Substitutions in a nanobody designed against ATP synthase subunit delta

The target was ATP synthase subunit delta from Bacteroidota.

Target sequence: MKNLRVANRYAKALLGLAQEDNFQQKAFEDMKLIYQAFNESKELKTVLKSPIVRVSKKLNIINTIFEDKIHPVTLHYLNIITRKKRAALIEGIAWEYQKIHRANLDIESVTLITTGEVDEKLNKRAMQIAKKLTKKSKIEFTHMVNPNLIGGFVLRVGDVQYDASLKRKLARMKKHLLDS

Starting nanobody, numbered sequentially along the chain: QVQLVESGGGSVQAGGSLRLSCAASGYTDGDIYLGWFRQAPGKEREGVAALDNDGGITYYADSVKGRFTVSLDNAKNTVYLQMNSLKPEDTALYYCAALAFDEDDDDNPTLKSYWGQGTQVTVSA

All structures and binding effects described here came from computation, and none was measured.

(1) Predicted affinity after changing the nanobody's isoleucine 57 to arginine, leucine 99 to tyrosine and glutamate 103 to leucine was improved. In CDR3, Glu103 had formed a hydrogen bond with target Tyr10 and a salt bridge with target Arg86. Leu103 instead lay against the target's Tyr10, Ile80, Ile81 and Lys84, a largely nonpolar patch that plausibly suited a hydrocarbon side chain. Tyr99 kept the contact with target Leu17, exchanged His76 and Ile80 for Val73, and hydrogen-bonded to Asp21. In CDR2, Arg57 reached target Asn63, where isoleucine had made no steady contact. The whole nanobody also shifted, so no single substitution could be credited. This candidate became the running best.

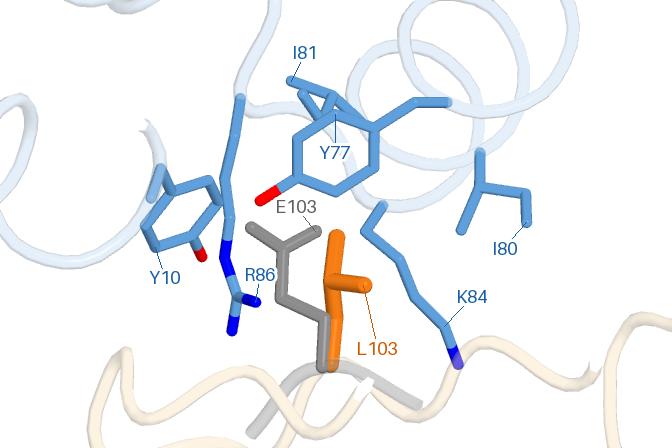
Glutamate 103 to leucine near target Tyr10, Ile80, Ile81 and Lys84, with the earlier nanobody laid onto the new position, the old side chain gray, the new one orange and target residues blue. Each close-up shows one of several predicted models, with close polar atoms joined by dashes; the discussion ignores those that don't recur across predictions.

(2) When it came to aspartate 31 to glutamate, aspartate 107 to glycine and serine 113 to arginine, modelled binding got much worse. Asp107 in CDR3 had contacted the target's Val6, Arg9, Tyr10 and Arg86, including a salt bridge with the last, whereas glycine only grazed Tyr10 and Arg86. Nanobody Leu103 also lost target Ile80 and Ile81. New salt bridges, from Glu31 in CDR1 to target Arg83 and from Arg113 to target Glu20 and Asp21, did not compensate. A flexible glycine may have loosened the loop, though its effect was not isolated.

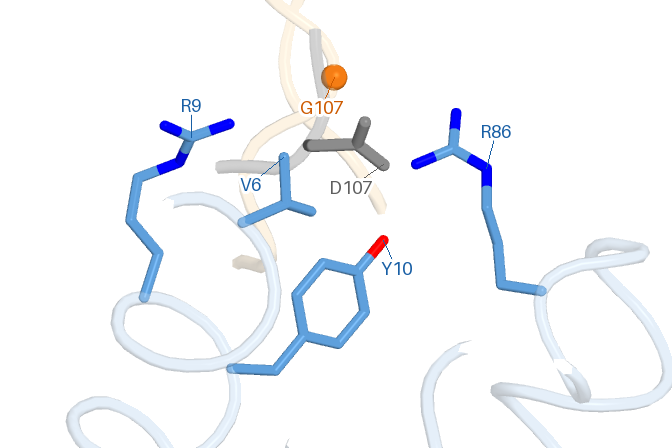
Aspartate 107 to glycine, with target Val6, Arg9, Tyr10 and Arg86.

(3) A candidate with tyrosine 33 to lysine, aspartate 54 to valine and leucine 103 to proline was built from the running best and was predicted to be by far the weaker binder. It could not be placed reliably on the target, so only the former contacts were informative. Tyr33 in CDR1 had rested on target Pro72 and His76, Asp54 in CDR2 had paired with target Arg83, and Leu103 had filled the nonpolar patch. Losing the aromatic ring or constraining the CDR3 backbone with proline could each have contributed.

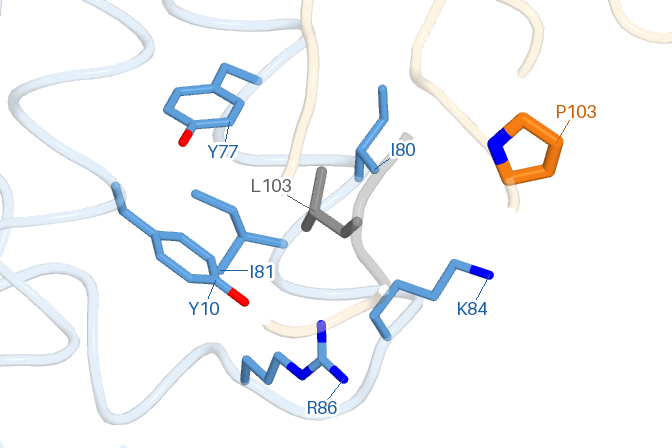
Leucine 103 to proline, with the variant laid onto the earlier design's position near target Tyr10, Ile80, Ile81 and Lys84.

(4) As far as predicted binding went, the combination of tyrosine 99 to asparagine, phenylalanine 101 to leucine and aspartate 105 to isoleucine was strongly detrimental. Again no dependable complex emerged. Among these CDR3 residues, Asp105 had scarcely reached target Arg86, but Phe101 had spanned the target's Leu17, Val73, His76, Tyr77 and Ile80, with Tyr99 alongside. Replacing both rings with smaller side chains probably left this hydrophobic helical surface poorly covered.

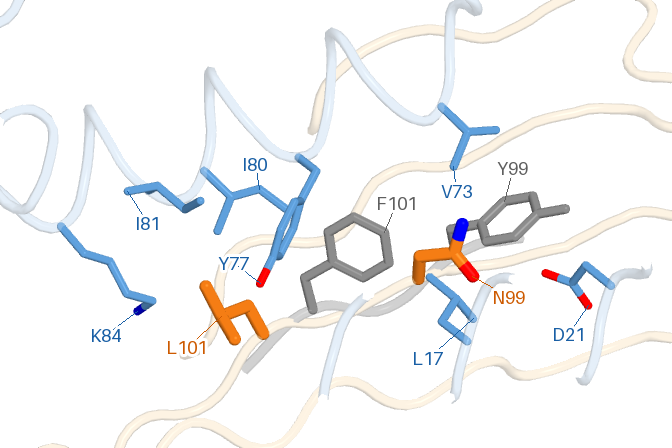
Phenylalanine 101 to leucine and tyrosine 99 to asparagine, with target Leu17, Asp21, Val73, Tyr77 and Ile80.

(5) The next candidate carried aspartate 54 to glutamate and aspartate 107 to proline, which left expected binding about the same. Glu54 still touched target Arg83 but formed no salt bridge. Pro107 lay against target Arg9 and gave up the aspartate's polar bonds. Meanwhile, nanobody Leu103 gained a backbone hydrogen bond to target Arg86, and nanobody Asp104 a salt bridge with target Lys84. Neither replaced aspartate therefore seemed essential, perhaps because neighboring residues could compensate. The running best was kept.

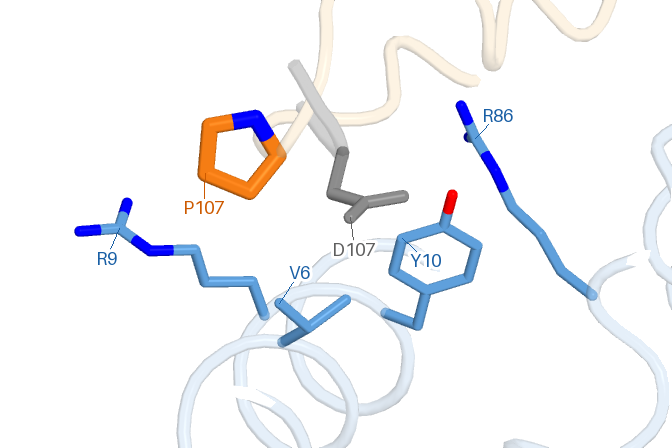
Aspartate 107 to proline, with target Val6, Arg9, Tyr10 and Arg86.

(6) According to the structural model, tyrosine 59 to phenylalanine, asparagine 108 to phenylalanine and serine 113 to arginine together decreased binding. Without its hydroxyl, residue 59 in CDR2 kept target Leu75 but exchanged Glu67 for the nonpolar Pro72. Phe108 in CDR3 leaned on target Arg9, to which asparagine had hydrogen-bonded, and nanobody Asp107 lost target Val6 and Tyr10. Arg113 again replaced serine's hydrogen bond to target Asp21 with salt bridges to Glu20 and Asp21, and again the added charge pairing came with no net benefit.

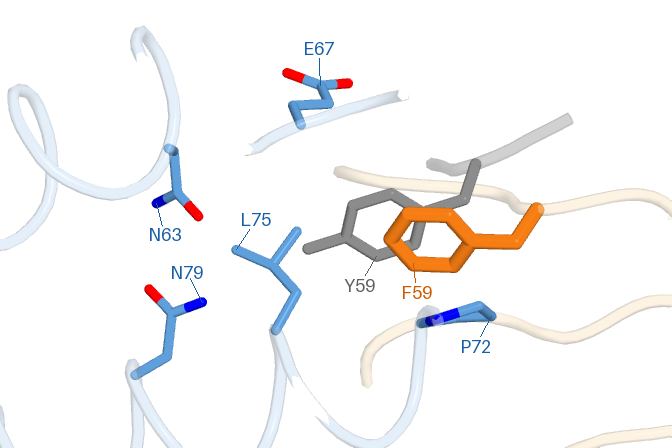
Tyrosine 59 to phenylalanine, with target Glu67, Pro72 and Leu75.

(7) Predicted affinity after aspartate 31 to alanine and asparagine 108 to tryptophan was sharply reduced. The model settled on no credible binding arrangement. Asp31 had touched target Ile80, and Asn108 had hydrogen-bonded to target Arg9. A bulky indole might have disturbed the CDR3 loop beside that arginine, but the shortened side chain at position 31 could also have been responsible.

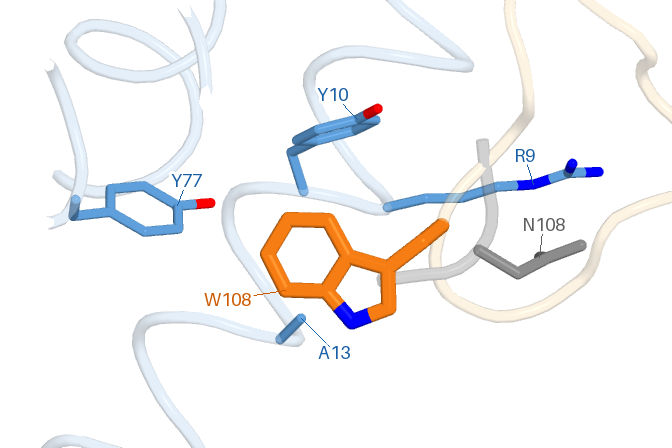
Asparagine 108 to tryptophan, with target Arg9, Tyr10, Ala13 and Tyr77.

(8) With aspartate 104 to glutamate, proline 109 to glutamine and leucine 111 to phenylalanine, all in CDR3, modelled binding became much worse. Phe111 met the same target residues as leucine had: Ala13, Leu14, Leu17 and Tyr77. Gln109 kept target Tyr10 but lost Ala13, and Glu104 only brushed target Arg86, with which Asp104 had made a backbone hydrogen bond. Nanobody Asp107 also lost its hydrogen bonds to target Arg9 and Tyr10. Removing the rigid proline or crowding position 111 may have reshaped the loop.

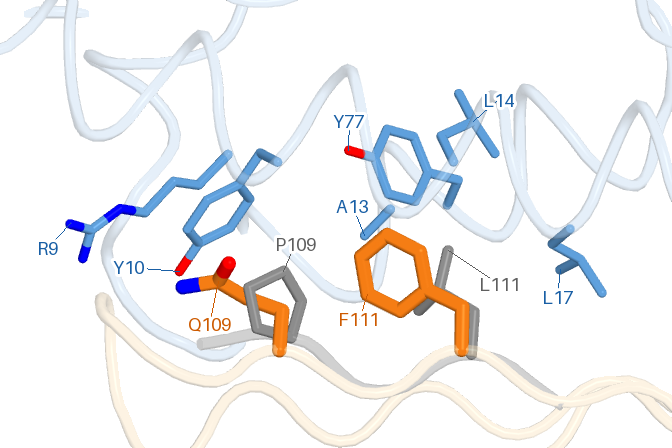
Leucine 111 to phenylalanine and proline 109 to glutamine, with target Tyr10, Ala13, Leu14, Leu17 and Tyr77.

(9) The candidate with tyrosine 33 to valine and serine 113 to threonine, made from the running best, was predicted to bind far more weakly. Its position on the target was unresolved. Valine lacked the broad ring that had covered target Pro72 and His76, while threonine retained a hydroxyl that could in principle still bond to target Asp21. Together with candidate 3, this suggested that Tyr33 mattered, although it was never replaced alone.

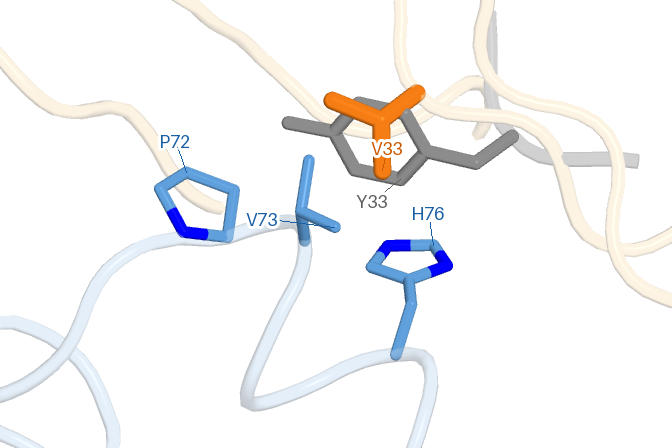
Tyrosine 33 to valine, with target Pro72, Val73 and His76.

(10) For computed binding, leucine 103 to tryptophan with asparagine 108 to isoleucine was highly detrimental. Trp103 retained the target's Tyr10, Ile80 and Lys84 but no longer reached Ile81, suggesting that the larger ring fitted the patch less well. Ile108 lay against target Arg9 and Tyr10 without asparagine's hydrogen bond, and nanobody Phe101 lost target Leu17. As in candidates 6 and 7, a hydrophobic residue at position 108 accompanied a predicted loss.

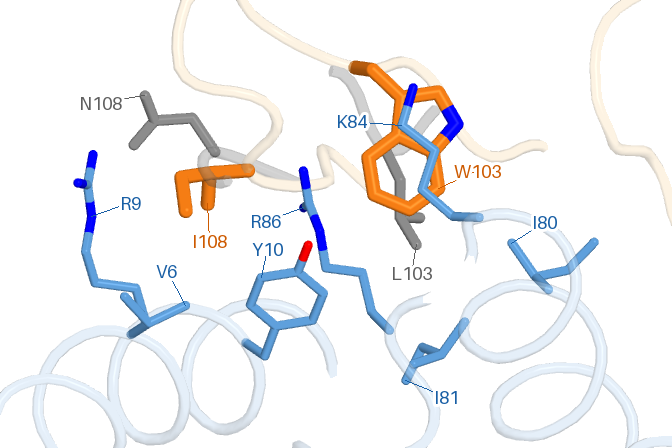
Leucine 103 to tryptophan and asparagine 108 to isoleucine, with target Arg9, Tyr10, Ile80, Ile81 and Lys84.

(11) The next candidate carried aspartate 54 to asparagine and aspartate 104 to glutamate, which helped predicted binding. Asn54 stayed against target Arg83 without the salt bridge. Glu104 kept the backbone hydrogen bond to target Arg86 and added a salt bridge with Lys84, plausibly aided by its longer side chain. Nanobody Asp106 took over contacts with target Val6 and Tyr10 from Asp107. Glu104 had formed no such bridge in candidate 8, so any benefit probably depended on the surrounding loop. Both substitutions were carried forward in the new running best.

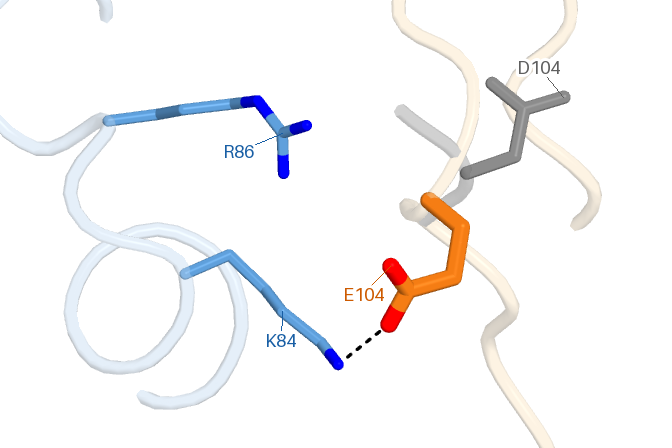
Aspartate 104 to glutamate, with target Lys84 and Arg86.

(12) In the structural model, aspartate 106 to glutamate and aspartate 107 to glutamate left binding essentially unaffected. Glu107 formed salt bridges with target Lys2 and Arg9 and touched Val6, whereas the aspartate had by then only skimmed Arg9. Glu106, however, lost the salt bridge with target Arg86 and the contact with Val6. These CDR3 changes appeared to redistribute charge pairing along a basic surface without net gain, and they were not retained.

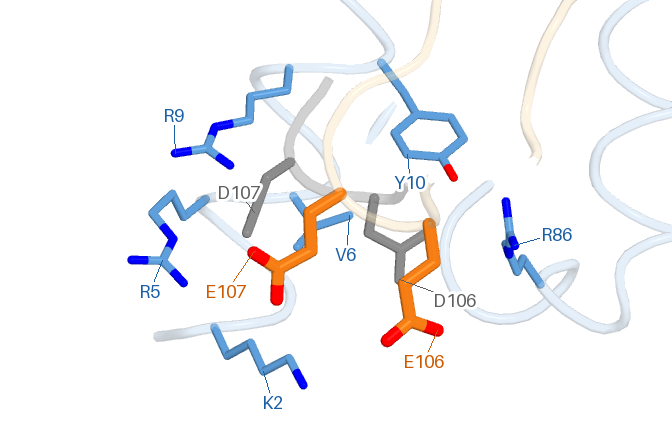
Aspartate 106 to glutamate and aspartate 107 to glutamate, with target Lys2, Val6, Arg9, Tyr10 and Arg86.

(13) Expected affinity after asparagine 54 to leucine, tyrosine 99 to tryptophan and phenylalanine 101 to tyrosine was greatly reduced. Leu54 still contacted target Arg83, and Trp99 reproduced tyrosine's contacts with the target's Leu17, Val73 and Asp21. Tyr101 hydrogen-bonded to the backbone of target Val73 but lost Leu17. A hydroxyl may have been costly in this hydrophobic site, though such modest contact changes did not explain the size of the drop.

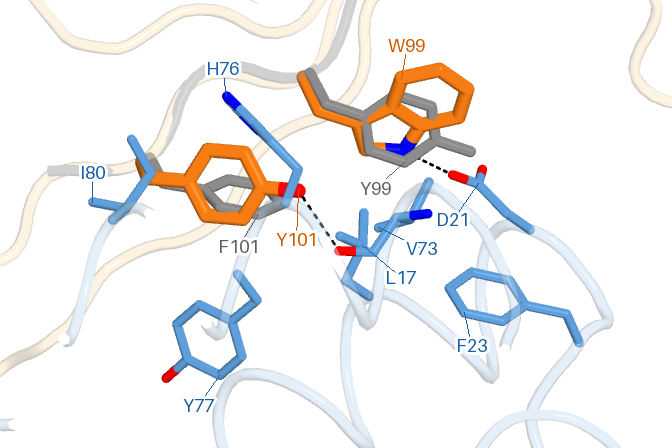
Phenylalanine 101 to tyrosine and tyrosine 99 to tryptophan, with target Leu17, Asp21, Val73, His76, Tyr77 and Ile80.

(14) When it came to tyrosine 59 to phenylalanine, tyrosine 99 to valine and serine 113 to histidine, modelled binding got far worse. Phe59 again traded target Glu67 for Pro72. Val99 and His113 each touched only Leu17 on the target, so both positions gave up their hydrogen bonds to target Asp21, and framework Trp115 lost contact with it too. Nanobody Phe101 also lost target Leu17. Leaving Asp21 without these partners was a plausible cause.

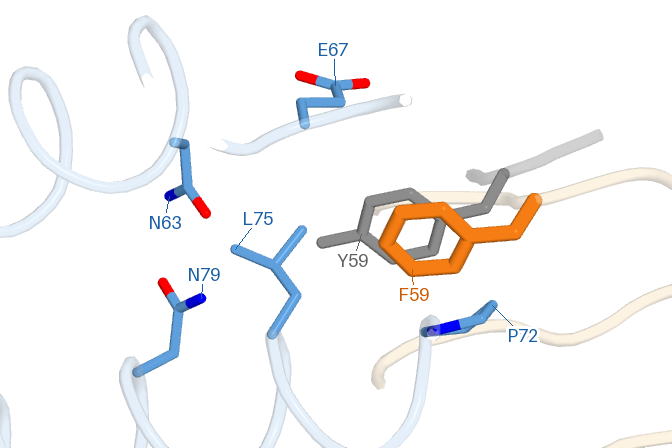
Tyrosine 59 to phenylalanine, with target Glu67, Pro72 and Leu75.

(15) A candidate with arginine 57 to lysine and tyrosine 99 to tryptophan was built from the running best and was predicted to be the weaker binder. Lys57 preserved the salt bridge that arginine had made with target Glu67 but lost Asn63, and nanobody Asn54 lost target Arg83. Trp99 once more matched tyrosine's contacts. Arginine's broader guanidinium group may have fitted better, but tryptophan also appeared in candidate 13, and an unfavorable effect of its bulk could not be excluded.

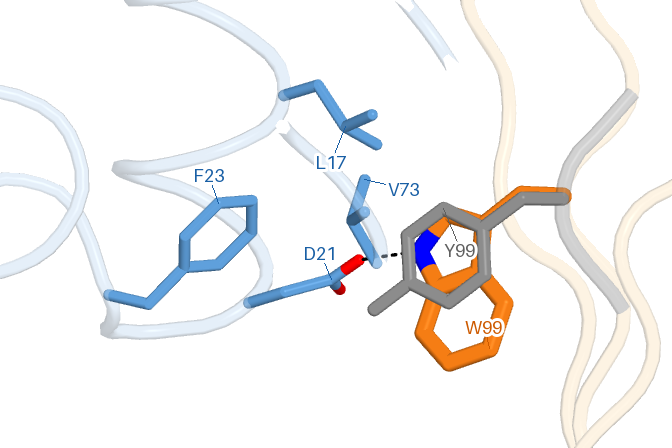
Tyrosine 99 to tryptophan, with target Leu17, Asp21, Phe23 and Val73.

Candidate 11 was the overall best. It differed from the start by aspartate 54 to asparagine, isoleucine 57 to arginine, leucine 99 to tyrosine, glutamate 103 to leucine and aspartate 104 to glutamate. It was predicted to bind far better than the starting nanobody, with moderate confidence in the modelled interface.

Final sequence: QVQLVESGGGSVQAGGSLRLSCAASGYTDGDIYLGWFRQAPGKEREGVAALDNNGGRTYYADSVKGRFTVSLDNAKNTVYLQMNSLKPEDTALYYCAAYAFDLEDDDNPTLKSYWGQGTQVTVSA

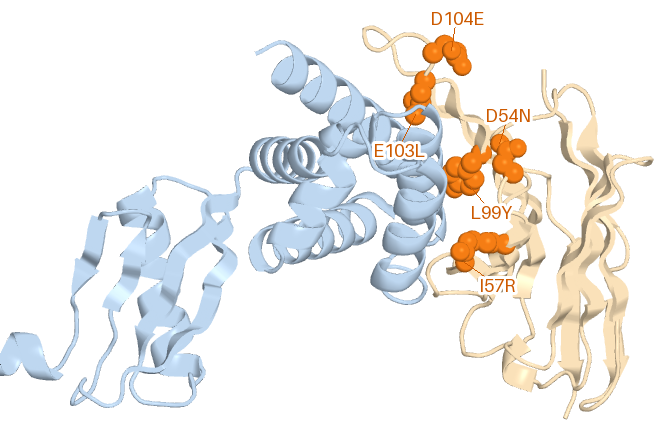
The whole final complex, with the target pale blue, the nanobody pale orange and side chains that differ from the start shown as orange spheres.

The predictions favored a hydrophobic CDR3 core laid across the target's helices. Nanobody Phe101 covered target Leu17, His76, Tyr77 and Ile80, while nanobody Leu103 filled the patch around target Tyr10, Ile80 and Ile81. The nanobody's Pro109 and Leu111 covered the surface from target Arg9 to Leu17, and its Tyr33 supplied a ring against target Pro72, Val73 and His76.

Around this core, the predictions favored matched polar groups. Target Asp21 took hydrogen bonds from nanobody Tyr99, Ser113 and Trp115. The target's basic Arg83, Lys84 and Arg86 paired with the nanobody's acidic Asp31, Asp52, Glu104 and Asp106, and target Glu67 was met by nanobody Arg57 and Tyr59. Nanobody positions 54 and 107 tolerated some variation.

The predictions disfavored candidates that removed the rings at nanobody positions 33, 99 or 101, enlarged the core side chains, put glycine at 107 or a hydrophobic residue at 108, or replaced Tyr59, Pro109 or Ser113. Extra salt bridges did not reliably help. Because every candidate combined substitutions, these preferences remained inferences about individual positions.